# Fitting a minibinder to a universal stress protein

How can one binder surface accommodate exposed hydrophobic side chains, open loop backbone and a cluster of carboxylates? This site on a universal stress protein from Actinomycetota presents all three to the strands of a 91-residue minibinder. Every structure and binding outcome here is predicted by computer rather than measured.

Target sequence: MRVLVVTSEPISAADLSAALPGDVDPNDVEVMVVAPALQSSPLKFWLSDADDAIVRARRTGQETVERLSREGVDVESETGESDPELAIEDALQGFPADEIIVFTHPESEQRYREDVDAEELEQRFRRPVRQATLG

Starting binder: LEAARRRLEELVAEVARERGRLDPRDATARFQVERAGDAMVYSLTAYFRETRVTIRVALLESAAGLQAKRVFWDKRTGEVWEDRFRAPPLN

The predicted pose of the binder on its target:
């Protein structure tokens, strides 16, 4: 089973397990982690330096890979688009996922809306899409 | 709002033709707006699927005028390019 994970912050094996269907064996999962490089928020994008943003995204992916690999998960990462829909589209070209999980910040921590419409994404990509909360 | 989107589309097209030799009509585009105090930030993200190129342009509209930021990122080669400049006001 192949799972695409979109996340702007490092996640743990517990975070992944909580977001998966309850009957999924973690040992049967291959994971691709996509860390957004260009900030979703227009203001954060305006304030950022593209080179620095790409480095930070790479670090997020590397840290997630380290955390999941330490627990025996088969995992890789890449940097991707700031918009979840674009990130999924780009990643699916090289990683045909069976299921997609998008991690977002809790609403109380969002200055810019990170709204994800999982139903629209499921319709577009024709596979299960789940939204999970960071932290 | 439509003036900002049109300006962003023009800037994306310039980058696509000049740096990527890409047809801007081939992009998947996402337009976004965010208020920052008394300023407005508009952005347009253009993703070119076949080449894995992203062009993202933003406009900051404030009392000081209109400023622009453009980013070109080719994920296949790792090429990243960025500039900023003052732009003519929106209509």
């Amino acid at each position: 089973m192949r799972v695409l994970v979109v996340t702007s912050e490092p996640i743990s094996a517990a975070d992944l397990s909580a977001a998966l269907p309850g009957d999924v064996d973690p040992n049967d999962v291959e994971v691709m982690v996509v860390a957004p490089a260009l900030q979703s928020s227009p203001l954060k994008f305006w304030l950022s330096d593209a080179d620095d943003a790409i480095v930070r995204a790479r670090r997020t992916g590397q840290e997630t890979v380290e955390r999941l690999s330490r627990e025996g998960v088969d995992v890789e990462s890449e940097t991707g688009e700031s918009d979840p829909e674009l990130a999924i589209e780009d990643a699916l070209q090289g990683f045909p996922a069976d299921e997609i999980i998008v991690f977002t910040h809790p609403e109380s921590e969002q200055r810019y809306r990170e709204d994800v419409d999982a139903e629209e994404l499921e319709q577009r990509f024709r596979r299960p899409v789940r939204q999970a909360t960071l932290g | 709002l439509e003036a900002a989107r049109r300006r962003l589309e023009e800037l994306v097209a310039e980058v696509a033709r000049e740096r990527g030799r890409l047809d801007p009509r081939d992009a998947t585009a996402r337009f976004q707006v965010e208020r920052a105090g008394d300023a407005m930030v508009y952005s347009l993200t253009a993703y070119f699927r076949e080449t894995r190129v992203t062009i993202r342009v933003a406009l900051l509209e404030s009392a000081a005028g209109l400023q622009a930021k453009r980013v070109f990122w080719d994920k296949r080669t790792g090429e990243v390019w960025e500039d900023r400049f003052r732009a003519p006001p929106l209509n």

Mutations are always in the binder. Each mutant is made from, and compared with, the reference, meaning the best design so far.

## The central strands and the acidic patch

Binder R56 hydrogen-bonds to the target's Q39 and S40 backbone and to S82, while binder K75 pairs with target E81. What does R56F/K75R do?

The modelled interaction gets weaker. F56 rests against target L38 and F45, and R75 adds salt bridges to E78 and D90. These probably cannot repay the hydrogen bonds that phenylalanine gives up.

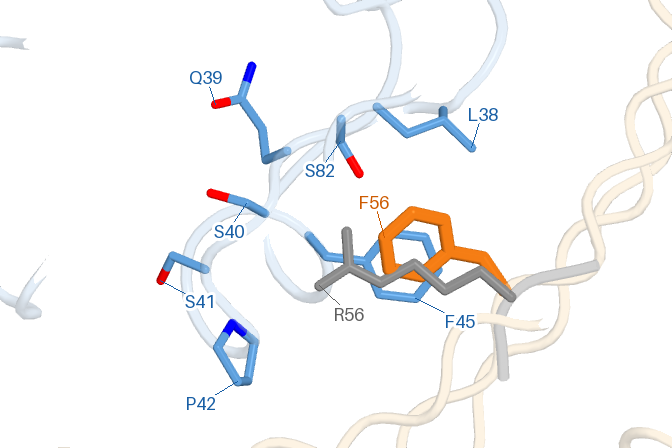
R56F near target Q39, S40 and F45, with the old side chain gray, the new one orange and target residues blue. Here and below, any dashes link polar atoms that lie close in one sampled model; the description keeps to bonds found in a majority of the models.

Binder R52 forms salt bridges with target E78 and D90. How does R52G fare?

Computed binding goes down. Glycine makes no lasting contact, suggesting that the charge pairing matters, though it may also loosen the strand.

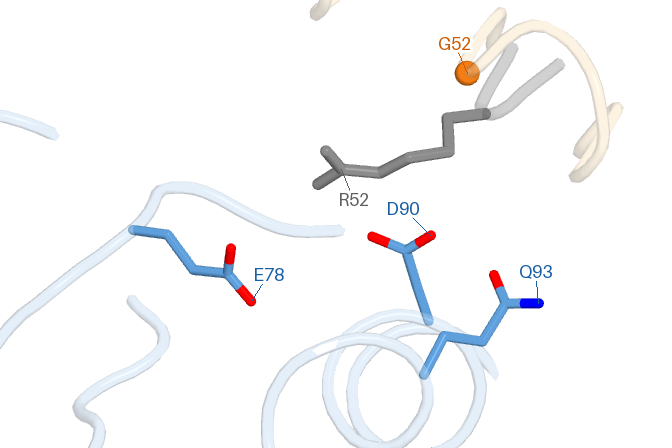
R52G beside target E78 and D90.

Binder T45 touches target L86, Y47 hydrogen-bonds to D90 and Q93, and W73 covers A37, L38, I54 and T79. What follows from T45I/Y47R/W73Y?

The modelled interaction gets much weaker. R47 pairs with target D90, but I45 only grazes S82, and Y73 keeps just I54 and T79. Disturbed packing around target L86 may contribute.

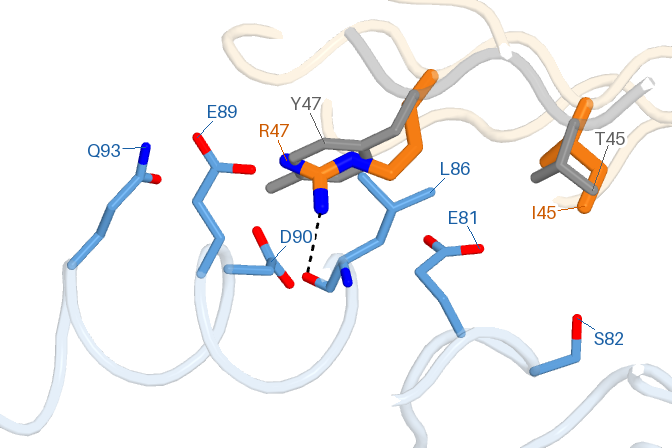
Y47R and T45I near target S82, L86 and D90.

What if W73Y alone replaces the ring lying over target A37, L38, I54 and T79?

Computed binding holds about level, and the reference stays. Tyrosine retains target A37 and I54 and hydrogen-bonds to T79, apparently a fair trade for its smaller surface.

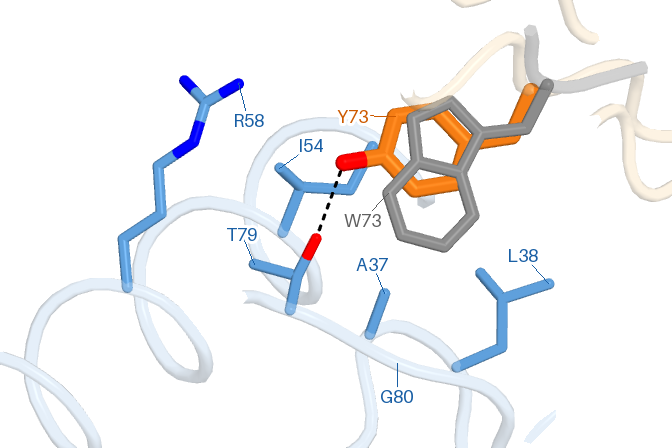
W73Y near target A37, I54 and T79.

Binder E82 bonds to the target's A50 backbone, close to negatively charged D49. What happens when it changes along with the aromatics facing target D90 and I54, in Y47F/W73Y/E82Q?

The modelled interaction gets stronger, and this mutant becomes the reference. Q82 hydrogen-bonds to target D49 and D51, F47 lies against E81 and D90, and Y73 bonds to T79. Relief of charge repulsion is a plausible cause, though E82Q is never tested alone.

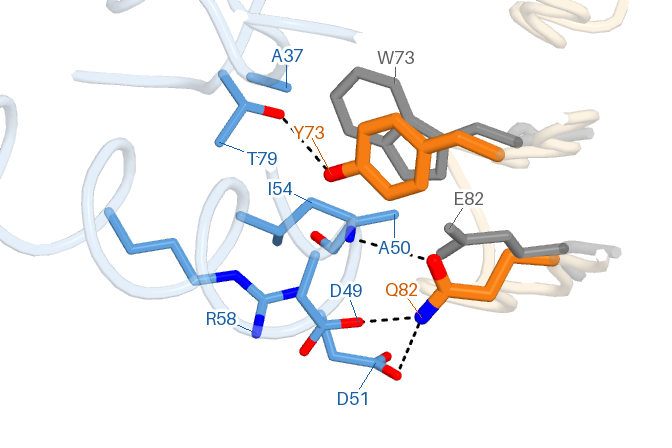
W73Y and E82Q near target D49, D51, I54 and T79.

## The first strand and the wider sheet

Binder E34 hydrogen-bonds to target S41 and the L43 backbone, R35 has no stable partner, and K75 now pairs with target E78 and D90. What does E34G/R35D/K75E do?

Computed binding goes down sharply. G34 only brushes target P42, D35 stays unengaged, and E75 sits near target E81. Lost hydrogen bonds and new repulsion could both be responsible.

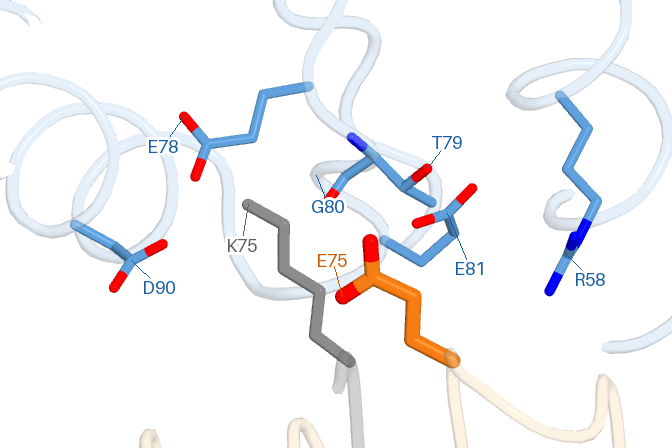
K75E among target E78, E81 and D90.

Binder A29 has no persistent target contact, and A68 only grazes target W46. How does A29V/A68G compare?

Computed binding goes up, and both mutations are carried forward. The contacts are essentially unchanged and do not explain the gain.

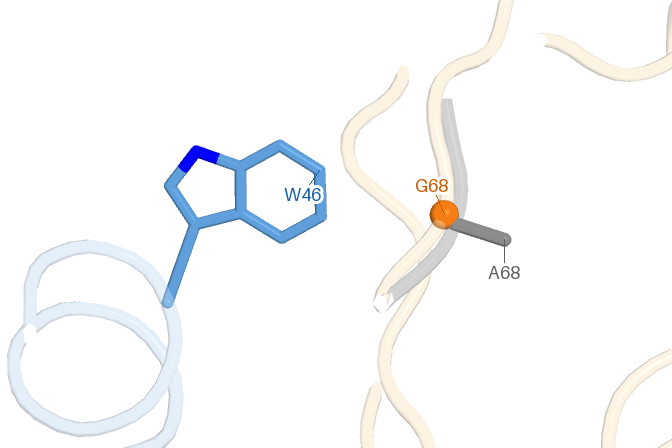
A68G beside target W46.

Binder R86, on the fifth strand, has no regular target partner. What comes of R86P?

The modelled interaction is about as strong, and the mutation is not kept. Proline also makes no lasting contact, while binder K75 loses its bridge to target E78 at little apparent cost.

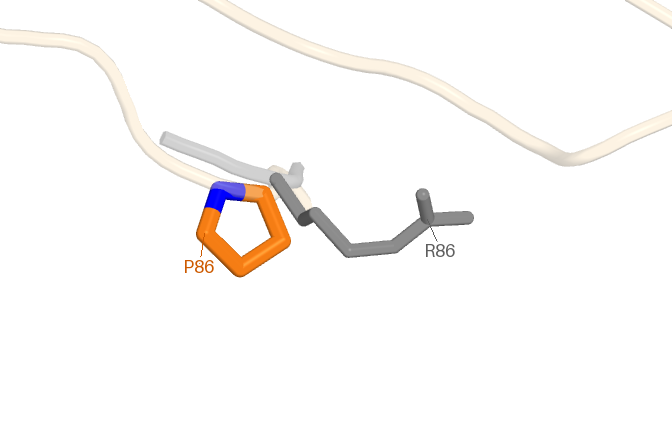
R86P, with no target residue near enough to draw.

Binder S43 touches target P42, T45 now grazes E81, and R84 bonds to the target's W46 and S48 backbone. What about S43W/T45Y/R84L?

Computed binding drops steeply, and the binder can no longer be placed reliably. Crowding by the large rings or loss of arginine's hydrogen bonds might be the cause, but no dependable contacts remain to check.

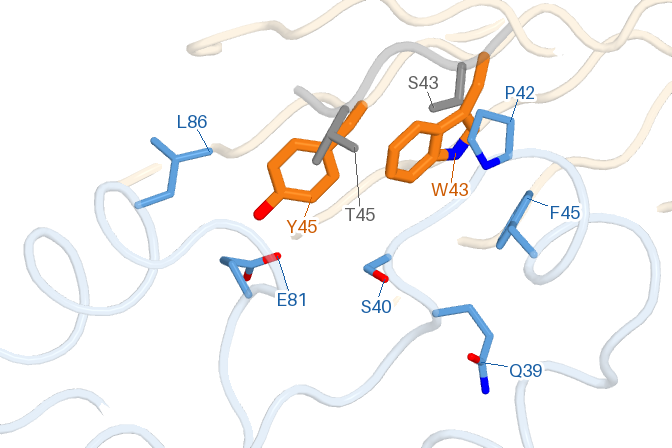
S43W and T45Y with target P42, E81 and L86.

Binder E34 engages target S41, P42, L43 and Y112, while K75 bridges to E78 and D90. Where does E34N/K75R lead?

The modelled interaction gets much weaker. N34 keeps target P42 and L43 but loses S41 and Y112, and R75 pairs with E81 and D90. Asparagine may be too short, though the two mutations' effects cannot be separated.

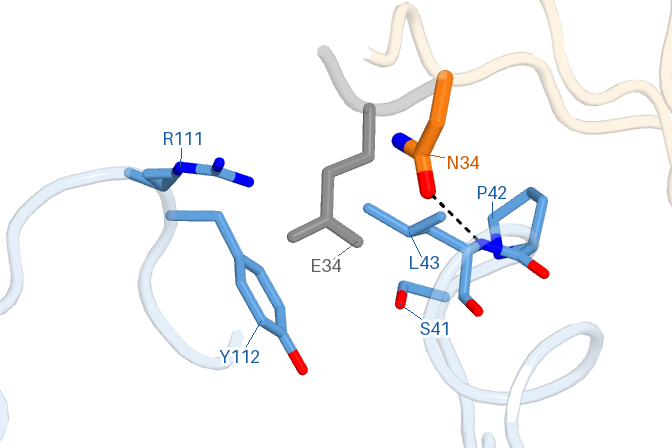
E34N near target S41, L43 and Y112.

Binder T28 leans on target L86, and Q67 on W46. What does T28S/Q67L change?

Computed binding goes down. L67 still meets target W46, but S28 hardly reaches L86. Threonine's lost methyl group is one possible reason.

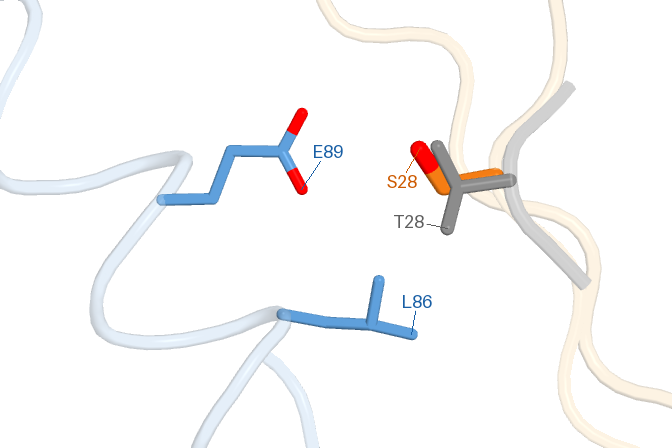
T28S near target L86 and E89.

## Around the target's L38 to L43 segment

Binder E34 bonds to target S41, R56 to the Q39 and S40 backbone, and R84 to the W46 and S48 backbone. How does E34M/R56Q/R84N fare?

The modelled interaction becomes far weaker. M34 offers only packing, Q56 bonds to target Q39 but not S40, and N84 disengages. The combined loss of hydrogen bonds is the likely cause.

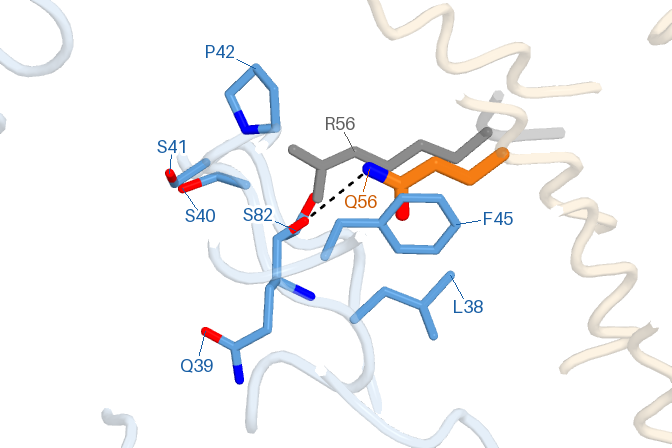
R56Q beside target Q39, S40 and F45.

Binder T54 hydrogen-bonds to target E81, while E34 and R56 hold the target's Q39 to L43 stretch. What results from E34V/T54R/R56L?

Computed binding falls. R54 gains salt bridges to target E81 and D90, but V34 and L56 make only nonpolar contacts. The added charge pairing seems insufficient to replace their hydrogen bonds.

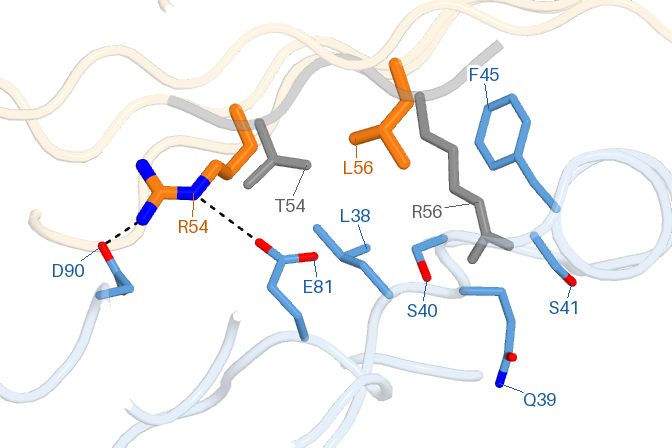
R56L and T54R near target L38, F45, E81 and D90.

## The binder's loops and flanking strands

Binder D26 lies in a loop without sustained target contact. What is the effect of D26L?

Computed binding is essentially unchanged, so the reference stands. Leucine finds no partner either, which presumably explains the tolerance.

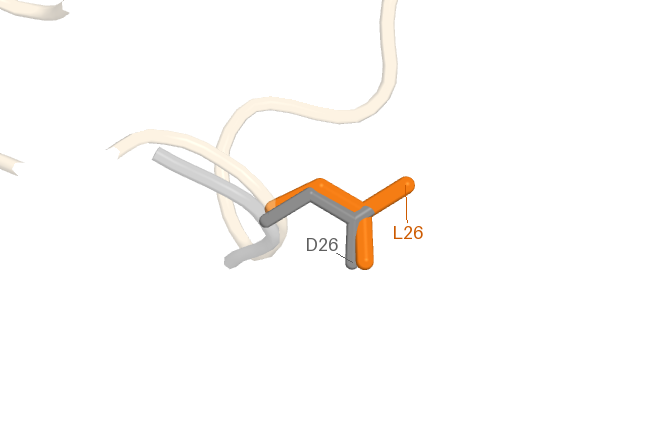
D26L, with no target residue close enough to show.

Binder V41 sits against target P42 and L43, K75 pairs with E78 and D90, and V80 touches I54. What happens with V41R/K75R/V80W?

The modelled interaction weakens greatly, leaving no trustworthy arrangement of the complex. The valine sites may lack room for such large replacements, although this is conjecture.

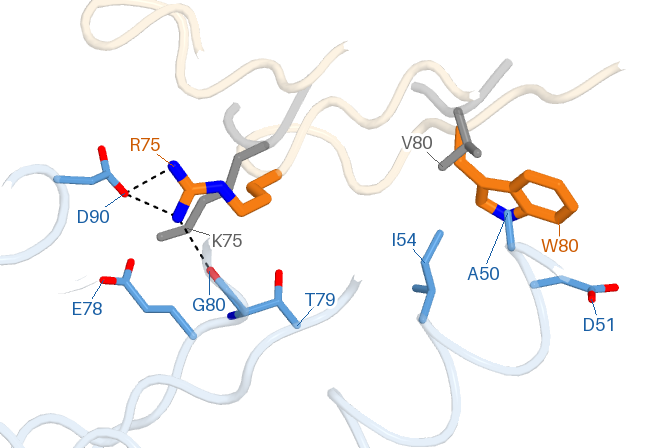
K75R and V80W with target I54, E78 and D90.

Binder Q32 bonds to target Y112 and the S40 backbone, V71 touches L38, F45 and A50, and Q82 bonds to D49 and D51. How does Q32E/V71L/Q82R compare?

Computed binding goes far down. R82 forms salt bridges with target D49 and D51, but E32 loses S40 and L71 loses L38. Glutamate's side chain cannot donate a hydrogen bond as glutamine's does, which may account for part of the drop.

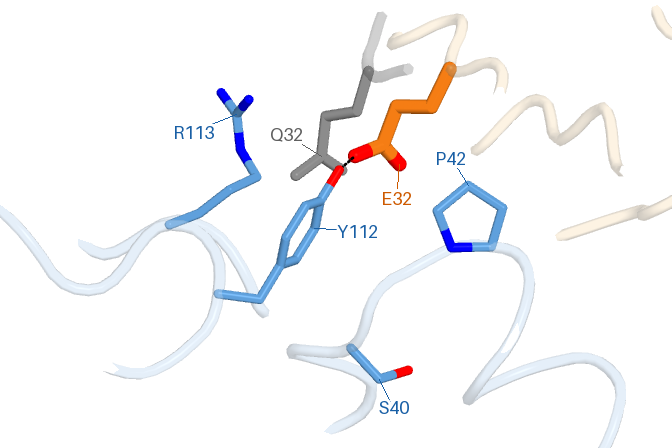
Q32E near target S40, P42 and Y112.

Binder L1 begins the chain and has no settled target contact. What does L1S do?

The modelled interaction gets stronger, and S1 joins the reference. Serine has no target partner either, so the contacts offer no explanation.

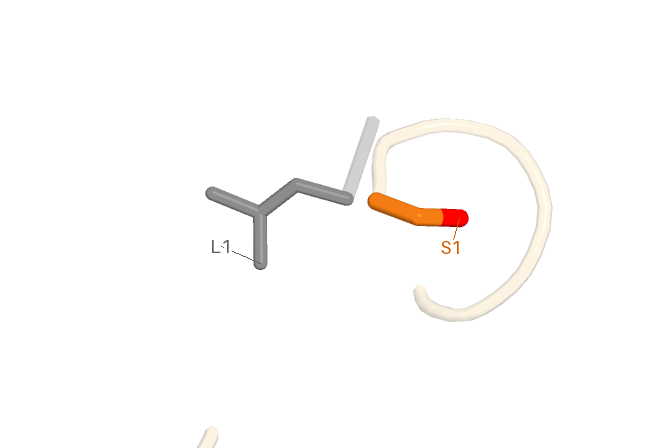
L1S, with no target residue within drawing range.

Binder V29 lacks a target partner, whereas R56 bonds to the target's Q39 and S40 backbone and touches L38 and F45. What follows from V29Y/R56Q?

Computed binding declines sharply. Y29 remains unengaged, and Q56 loses target L38 and S40. Every mutant replacing R56 fares worse, which suggests that arginine suits this spot, but none changes it alone.

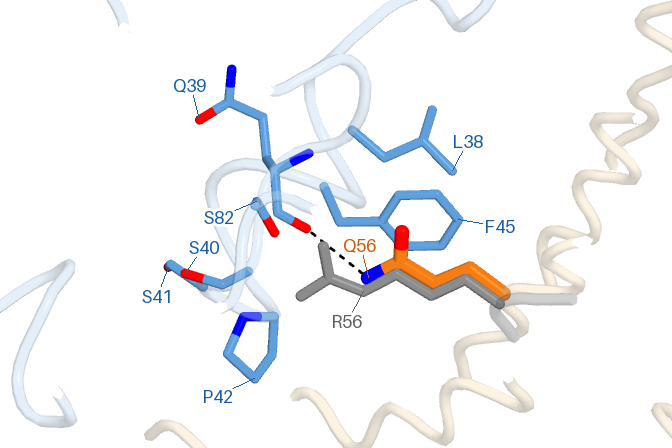
R56Q near target L38, Q39 and S40.

Binder R30 rests on target D83 and L86 and forms salt bridges with D83 and E85. How does R30Y fare?

The modelled interaction gets much weaker. Tyrosine preserves the packing but loses the salt bridges, so this single mutation points to a need for positive charge here.

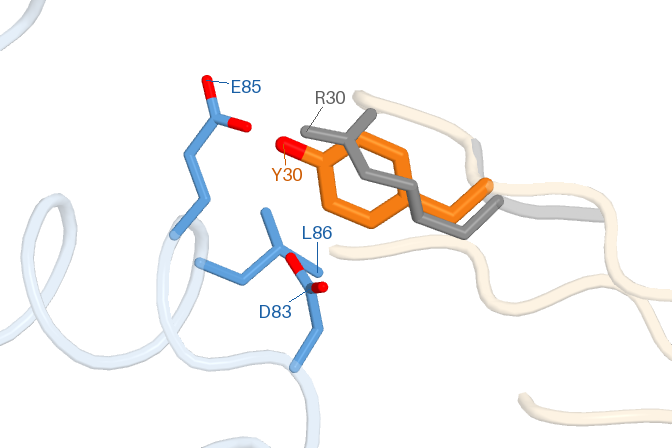
R30Y beside target D83, E85 and L86.

## The whole interface

The best design carries L1S/A29V/Y47F/A68G/W73Y/E82Q. Its interface is confidently predicted, and its computed binding is far stronger than that of the starting binder.

Final sequence: SEAARRRLEELVAEVARERGRLDPRDATVRFQVERAGDAMVYSLTAFFRETRVTIRVALLESAAGLQGKRVFYDKRTGEVWQDRFRAPPLN

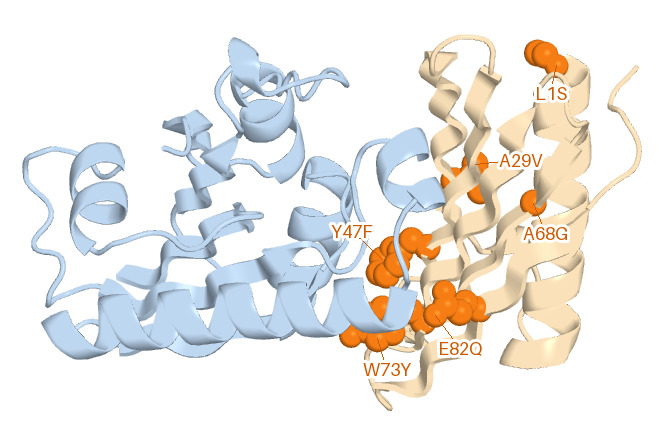
The final complex, with the target pale blue, the binder pale orange and side chains that differ from the start as orange spheres.

The predictions favor positive side chains facing the target's acids. Single mutations support binder R30, against target D83 and E85, and binder R52, against E78 and D90. Binder K75 fits the same pattern. Near target D49 and D51, the favored design has a neutral glutamine at binder position 82.

They also favor long polar side chains at binder Q32, E34, R56 and R84, which hydrogen-bond along the target's Q39 to S48 stretch, largely to backbone. This evidence comes from combined mutations. For packing, the favored design keeps compact valines at binder positions 41, 71 and 80 and aromatic rings at 47 and 73, with tyrosine and tryptophan about equal at 73.

The predictions argue against removing the salt bridges of R30 or R52, trading hydrogen bonds for hydrophobic contact along that stretch, placing an acid at binder position 75, or loading the sheet's small residues with bulky replacements.